# Fitting an antibody to 3-deoxy-manno-octulosonate cytidylyltransferase

How can antibody loops grip a surface that mixes charged side chains, nonpolar patches and exposed backbone? Polar groups that give up water need new partners, and nonpolar groups need a close fit. Here that problem is posed by 3-deoxy-manno-octulosonate cytidylyltransferase from Pseudomonadota.

Target sequence: MAFTVIIPARYSSSRLPGKPLADICGKPMVQHVYERAVESGANRVIVATDDVRIESAVQAFGGEVCMTSPDHQSALSALRKWLS

Starting antibody Fv: VH: DVQLQESGPSLVKPSQTLSLTCSVTGDSISRGLWSWIRKFPGNRLEYMGYVDSDGDTYYNPSLKSRISITRDTSKNQYYLDLNSVTTEDTATYYCANGNFEYWGQGTLVTVSA VL: DIVLTQSPATLSVTPGNSVSLSCRASQSVSFYLHWYQQKSHESPRLLIKFAKFLQSGIPSRFSGSGSGTDFTLSINSVETEDFGMYFCQQNEQFPFTFGGGTKLEIK

Predicted starting complex, target first:
């Protein structure tokens, strides 16, 4: 069964601003999350972000990314488990 | 719909600077990554470099200090300058967005005396 | 630089038959391997990302497999519009590199 994973990634978080760009073992955190989604067997993985720096980081490793408003980030997180 | 189009001279003399423009419509170059790729005679492709959303550049070491990628966000254009060209720089030059979903049509640049 | 070796260099096939194209990396690229098609006088067209993700608008007769160093692009029931050049590309390590290509031609 084909399914799509949507990864919401915001620069501004309540705990750690810039967390998706935090370098972990030579890769931004958003890349580590993306890799886990690819390994889960998804046939499509998309990062949804509100920040051009996150967009650039995702494109640098070849990932698919779209720009969303902050309000859309919450809605996308709630809807991702309904989409395939 | 995103479109990219290369423009510039088709003939450049050795030792000169090759200068190309990529004009982008349908998206802003202030977001994402914007790349230059070239294809040599004989079908060998080379990734040349990119400019990111902060304006920072990343270049293939094979081009060392000969390459410069710049942008003008007010014109929605980004540029390639390749210095001190030789006949080995003869290639079709492509601009492409960061996920390589959209490419320009390519422009053949011949380096010849 | 990571070297990608594509084989065969040329593959002759009768339309309707199936083919497999090989890409081998000089070191592991994990799943960071992508496939492109390029027809004469056209720009490269992205077919598959991350070894196996079929891109929007690409016919389902195309598929990809592999990880690490050995990758395969498969085309079931080749159609006449499929003839052209096929390139693999890695972005595990900068600079990003391309394979030398496989020419798919009519037998």
């Amino acid at each position: 069964m084909a399914f799509t994973v949507i990864i919401p990634a915001r620069y501004s978080s309540s705990r750690l601003p810039g967390k998706p760009l935090a370098d972990i073992c030579g890769k931004p955190m958003v890349q580590h999350v993306y890799e886990r989604a690819v390994e889960s067997g998804a046939n499509r993985v998309i990062v949804a972000t509100d920040d051009v720096r996150i967009e650039s980081a995702v494109q640098a490793f070849g990932g698919e990314v779209c720009m969303t408003s902050p309000d859309h980030q919450s809605a996308l997180s709630a809807l991702r488990k309904w989409l395939s | 719909d995103v479109q990219l189009q290369e423009s510039g001279p088709s003939l450049v003399k050795p030792s000169q600077t090759l200068s190309l423009t990529c004009s982008v419509t349908g998206d802003s170059i202030s977001r994402g990554l914007w790349s230059w790729i070239r294809k040599f005679p004989g079908n060998r492709l080379e990734y040349m470099g990119y400019v990111d959303s902060d304006g920072d550049t990343y270049y293939n070491p094979s081009l060392k200090s000969r390459i410069s990628i710049t942008r003008d966000t007010s014109k929605n254009q980004y540029y390639l300058d390749l210095n001190s060209v030789t006949t080995e720089d003869t290639a079709t030059y492509y601009c492409a967005n960061g996920n390589f979903e959209y490419w320009g049509q390519g422009t053949l640049v011949t380096v010849s005396a | 630089d990571i070297v990608l070796t594509q084989s065969p260099a040329t593959l002759s096939v009768t339309p309707g038959n199936s083919v497999s194209l090989s890409c081998r990396a000089s070191q592991s690229v994990s799943f960071y391997l992508h496939w492109y098609q390029q027809k004469s006088h056209e720009s490269p067209r992205l077919l598959i990302k991350f070894a196996k993700f079929l891109q929007s608008g690409i016919p389902s007769r195309f598929s990809g497999s592999g990880s690490g160093t050995d990758f395969t692009l498969s085309i079931n029931s080749v159609e006449t519009e499929d003839f052209g050049m096929y390139f693999c590309q890695q972005n595990e390590q900068f600079p990003f590199t391309f394979g030398g290509g496989t020419k798919l031609e009519i037998k």

All structures and outcomes here are computed, not measured. Antibody residues are marked HC (heavy chain) or LC (light chain) and numbered sequentially along each chain; unmarked residues belong to the target. Each step is compared with the working design, the best so far.

## Step 1

Good or bad for binding: HC S53V with LC F50R?

Result: Bad, by prediction. In CDR-H2, HC Ser53 hydrogen-bonds to Val52 and Ser56; in CDR-L2, LC Phe50 rests on Tyr34, Gly62 and Gly63. The variant has no reliable pose. A charge may suit the ring's niche poorly, but either edit could be responsible. Both are dropped.

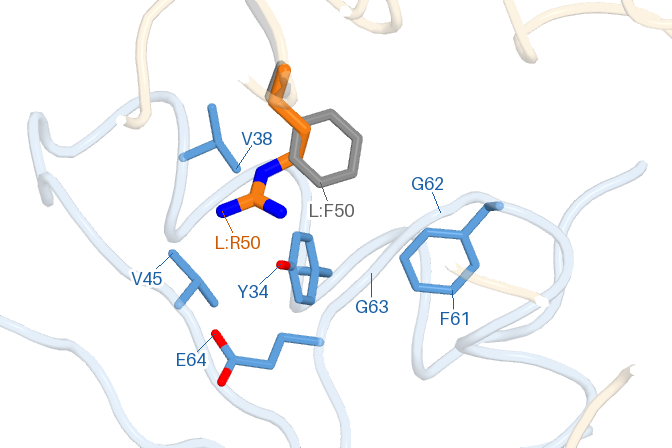
LC F50R overlaid on the earlier pose near Tyr34, Gly62 and Gly63, with the old side chain gray, the new orange and target residues blue. In every panel, a dashed line is a polar contact in that particular model; the text goes by what most predictions agree on, which may be fewer bonds.

## Step 2

Does HC G32R with LC F31E enhance binding?

Result: No, predicted binding falls. The backbone of HC Gly32 (CDR-H1) bonds to Glu55 and Ser56, while LC Phe31 (CDR-L1) lies against Glu35 and Val38. The variant cannot be placed confidently, so crowding by arginine and repulsion from Glu35 remain guesses. Neither edit stays.

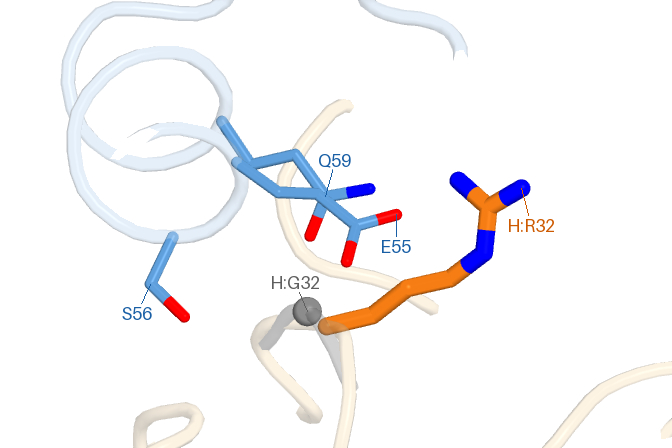
HC G32R overlaid on the earlier pose beside Glu55, Ser56 and Gln59.

## Step 3

Will HC I29L with LC F53Q bind worse?

Result: No, about equally in the model. HC position 29 (CDR-H1) makes no steady contact either way. LC Phe53 (CDR-L2) covers Val38 and Ala42 through Val45, whereas glutamine reaches only Asn43. Framework LC Lys49 loses its bond to Gly62, but HC Asn99 (CDR-H3) gains contacts with Gly62 and Gly63, perhaps compensating. The working design is unchanged.

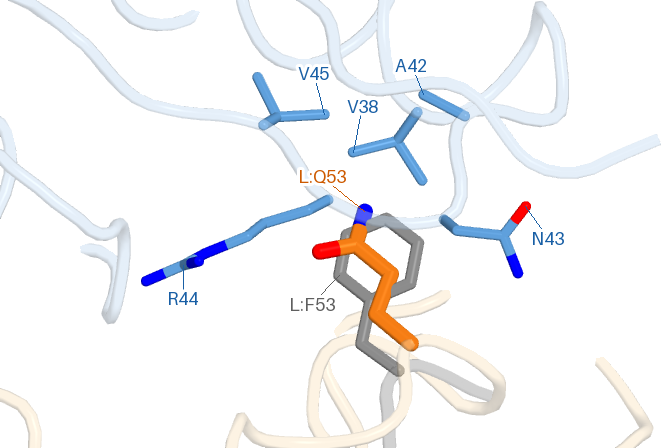
LC F53Q with Val38 and Ala42 through Val45.

## Step 4

Does LC F53M with LC F94Y favour or disfavour binding?

Result: It favours predicted binding. LC Met53 retains the ring's contacts with Val38, Asn43 and Arg44, and LC Tyr94 (CDR-L3) grazes Ala60, a new contact. HC Asn99 engages Gly62 and Gly63, while HC Gly32 and HC Ser53 lose some hydrogen bonds. Flexible, nonpolar methionine may suit this patch, though its contribution is not isolated. Both edits are carried forward.

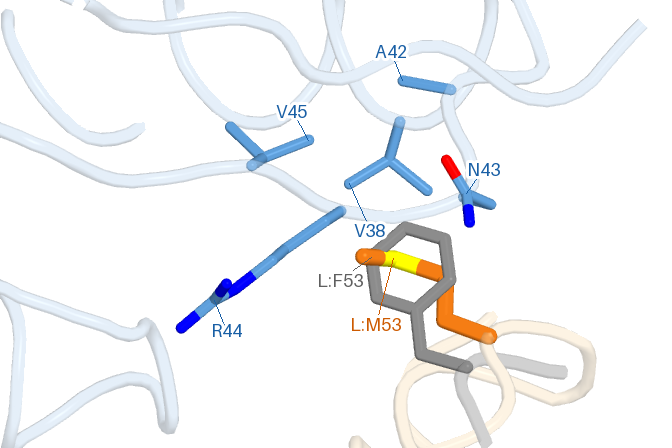
LC F53M with Val38, Asn43 and Arg44.

## Step 5

Good or bad for binding: HC L33M with HC N99S?

Result: Very bad, the model suggests. HC Leu33 (CDR-H1) packs against Gln59 and Ala60, and its backbone bonds to Gln59. HC Asn99 touches Gln59 and Gly62 and bonds to the Gly63 backbone. No dependable pose emerges, perhaps because both supports around Gln59 change together. The edits are discarded.

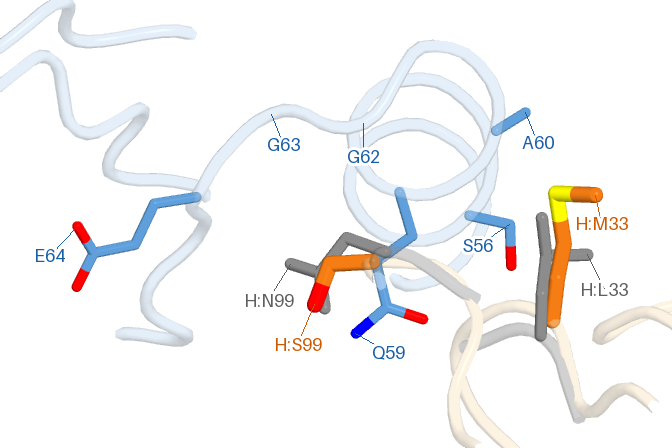
HC L33M and HC N99S overlaid on the earlier pose near Gln59, Ala60, Gly62 and Gly63.

## Step 6

Does HC N99R with LC F31Y enhance binding?

Result: No, computed binding drops sharply. Arginine replaces the compact amide that bonds to Gly63, and tyrosine adds a hydroxyl to a ring lying on Glu35, Val38 and Glu39. Either might misfit, but the pose is too uncertain to tell. Neither is kept.

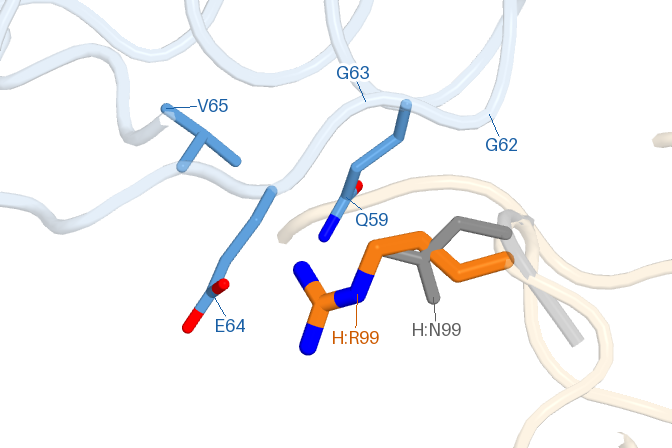
HC N99R with Gln59, Gly62, Gly63 and Glu64.

## Step 7

Will HC S53Y bind worse?

Result: No, it is predicted to bind better. HC Ser53 by now offers only a hydrogen bond to Ser56, whereas tyrosine lies across Val52, Arg53 and Ser56. This lone edit earns the credit, probably because covering the helix with a broad ring outweighs the lost bond. It joins the working design.

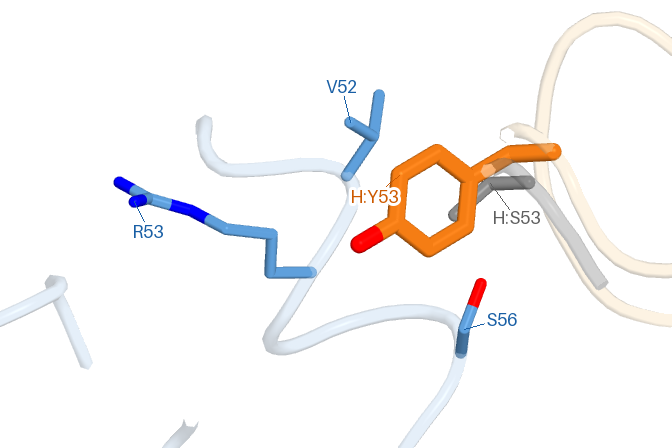
HC S53Y with Val52, Arg53 and Ser56.

## Step 8

Does HC Y53A with HC N99S favour or disfavour binding?

Result: It strongly disfavours modelled binding. HC Ala53 only brushes Val52 and Ser56, giving up the ring's coverage. HC Ser99 merely skims Gln59 and Gly63, without asparagine's hydrogen bond. Both side chains appear too short, and both edits are dropped.

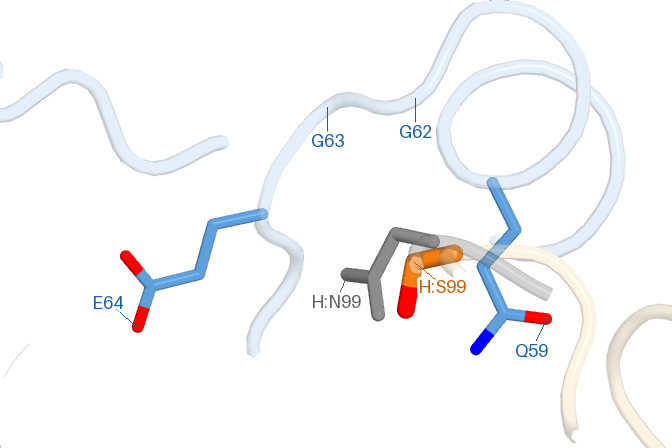
HC N99S with Gln59, Gly62 and Gly63.

## Step 9

Good or bad for binding: HC G32H with LC F50M?

Result: Very bad, as computed. HC His32 packs against Glu55 and Gln59, which glycine hardly touches, but HC Leu33 loses its packing on Gln59. LC Met50 keeps Tyr34 and Gly62 and gains Phe61, yet releases Val38 and Gly63. Added bulk may displace a neighbour, and methionine may cover the glycines less well than a flat ring. Neither stays.

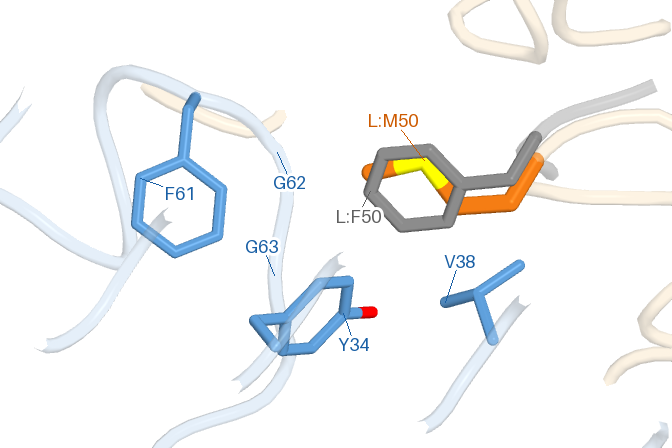
LC F50M with Tyr34, Val38, Phe61, Gly62 and Gly63.

## Step 10

Does HC G32T with LC F50M enhance binding?

Result: No, expected binding declines. LC Met50 repeats its contacts from step 9. HC Thr32 packs against Glu55 and Gln59 and bonds to Gln59, as does the HC Gly98 backbone, but HC Leu33 loses Gln59 entirely. Only HC position 32 differs from step 9, so the smaller threonine seems better tolerated than histidine. Both edits are set aside.

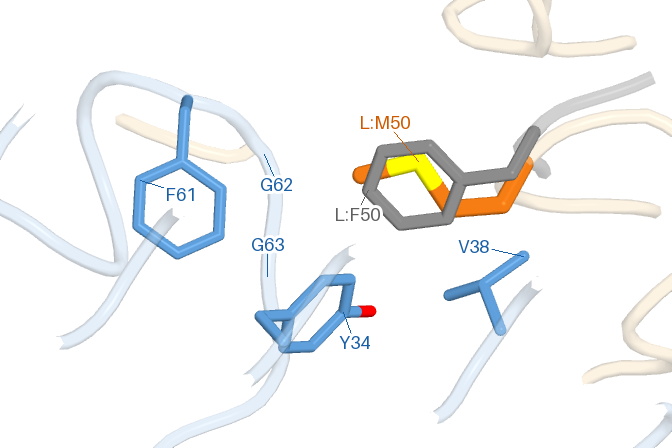
LC F50M with Tyr34, Phe61 and Gly62.

## Step 11

Will HC I29V with LC K52R bind worse?

Result: No, better, by prediction. HC position 29 still lacks steady contact. So does LC Lys52 (CDR-L2), but arginine there bonds to the Val38 and Ala42 backbones and rests on Gly41. Its guanidinium can donate hydrogen bonds to several carbonyls at a helix end, making it the likelier contributor. Both edits are carried forward.

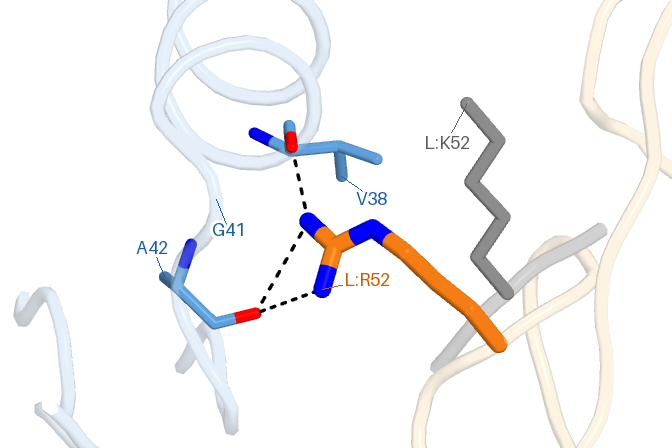
LC K52R with Val38, Gly41 and Ala42.

## Step 12

Does HC L33Y with HC Y53H favour or disfavour binding?

Result: It disfavours predicted binding. HC Tyr33 touches Ser56 and Ala60 but loses leucine's hold on Gln59. HC His53 bonds to Ser56 while giving up Val52 and Arg53, and HC Asn99 loses Gln59 and its Gly63 bond. New bonds to Ser56 apparently cannot repay these losses. Neither edit is kept.

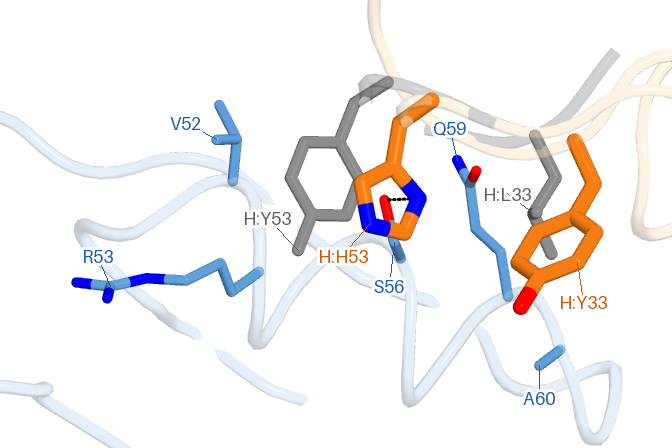
HC L33Y and HC Y53H with Val52, Arg53, Ser56, Gln59 and Ala60.

## Step 13

Good or bad for binding: HC G32A with HC N99S?

Result: Bad, in the model. HC Ala32 packs against Glu55. HC Ser99 keeps Gln59 and Gly62 but lacks the Gly63 bond, a plausible cost. Binding is predicted to fall even though HC Glu101 no longer sits near like-charged Glu64. Both edits are dropped.

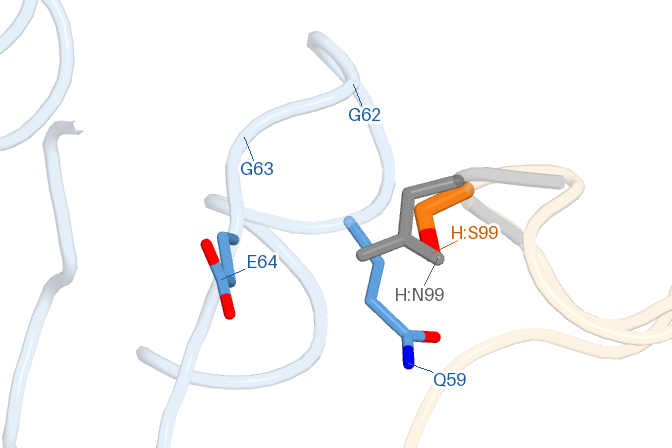
HC N99S with Gln59, Gly62, Gly63 and Glu64.

## Step 14

Does LC F50Q with LC R52W enhance binding?

Result: No, predicted binding falls steeply. LC Gln50 bonds to Tyr34 and the Phe61 and Gly62 backbones but stops packing on the glycines. LC Trp52 touches Val38 and bonds to Ala42, losing the Val38 bond and Gly41 contact. Extra polar contacts seem a poor trade for the fit of phenylalanine and arginine. Neither edit stays.

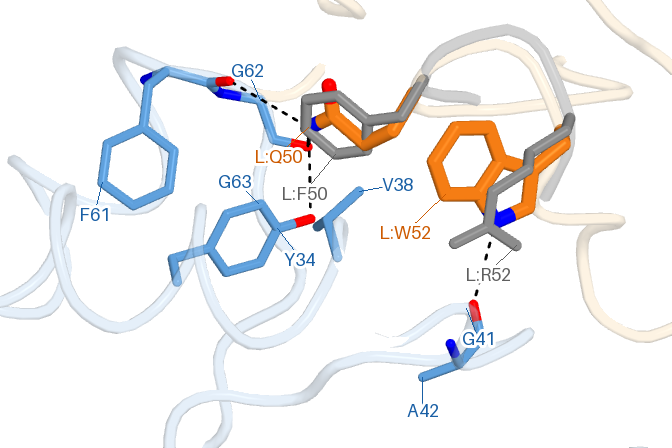
LC F50Q and LC R52W with Tyr34, Val38, Ala42, Phe61 and Gly62.

## Step 15

Will HC D54L with LC E92Q bind worse?

Result: No, it is computed to bind better. Neither position, in CDR-H2 and CDR-L3 respectively, steadily touches the target before or after. The HC Gly32 backbone gains a bond to Ser56, but that also appears in losing variants, so contacts explain little. Removing two negative charges may ease repulsion from this glutamate-rich face. Both edits are kept.

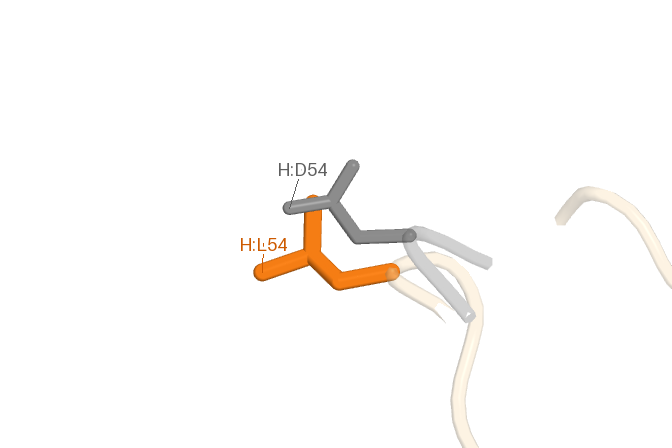
HC D54L, with no target residue close enough to draw.

## What this target wants

The best design combines HC I29V, S53Y and D54L with LC K52R, F53M, E92Q and F94Y. It is predicted to bind far better than the start, with a confidently modelled interface.

Final sequence: VH: DVQLQESGPSLVKPSQTLSLTCSVTGDSVSRGLWSWIRKFPGNRLEYMGYVDYLGDTYYNPSLKSRISITRDTSKNQYYLDLNSVTTEDTATYYCANGNFEYWGQGTLVTVSA VL: DIVLTQSPATLSVTPGNSVSLSCRASQSVSFYLHWYQQKSHESPRLLIKFARMLQSGIPSRFSGSGSGTDFTLSINSVETEDFGMYFCQQNQQYPFTFGGGTKLEIK

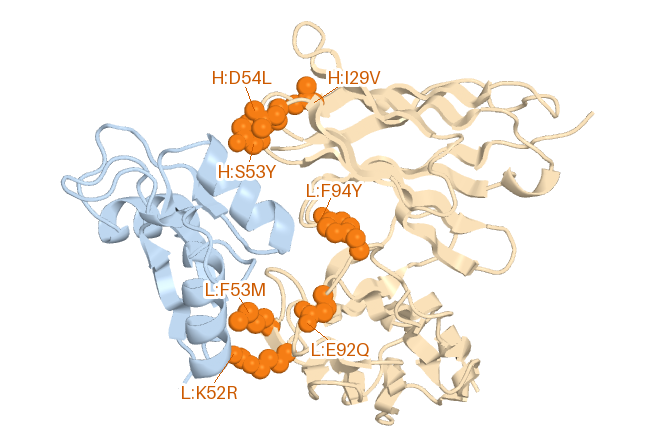
The final complex, with the target pale blue, the antibody pale orange and changed side chains as orange spheres.

Along the helix from Val52 to Phe61, the predictions favour a broad ring at HC Tyr53, the only gain traced to a single edit. They also favour tiny HC Gly32, aliphatic HC Leu33 near Gln59 and Ala60, and the compact amide of HC Asn99 bonding to Gly63.

In the light chain, they favour nonpolar rings at LC Phe31, over Glu35 and Val38, and LC Phe50, over Tyr34 and the glycines. LC Arg52 supplies donors to exposed backbone, while LC position 53 needs no ring and accepts methionine. The HC Arg31 salt bridge to Glu55 and the hydrogen bonds of LC Tyr32, LC Lys49 and LC Asn91 also support the modelled interface, though those residues are never edited.

The predictions disfavour enlarging HC Gly32, shortening or lengthening HC Asn99, replacing LC Phe50 and, tentatively, placing acidic residues near the site. These cautions rest on paired edits, so each is an inference.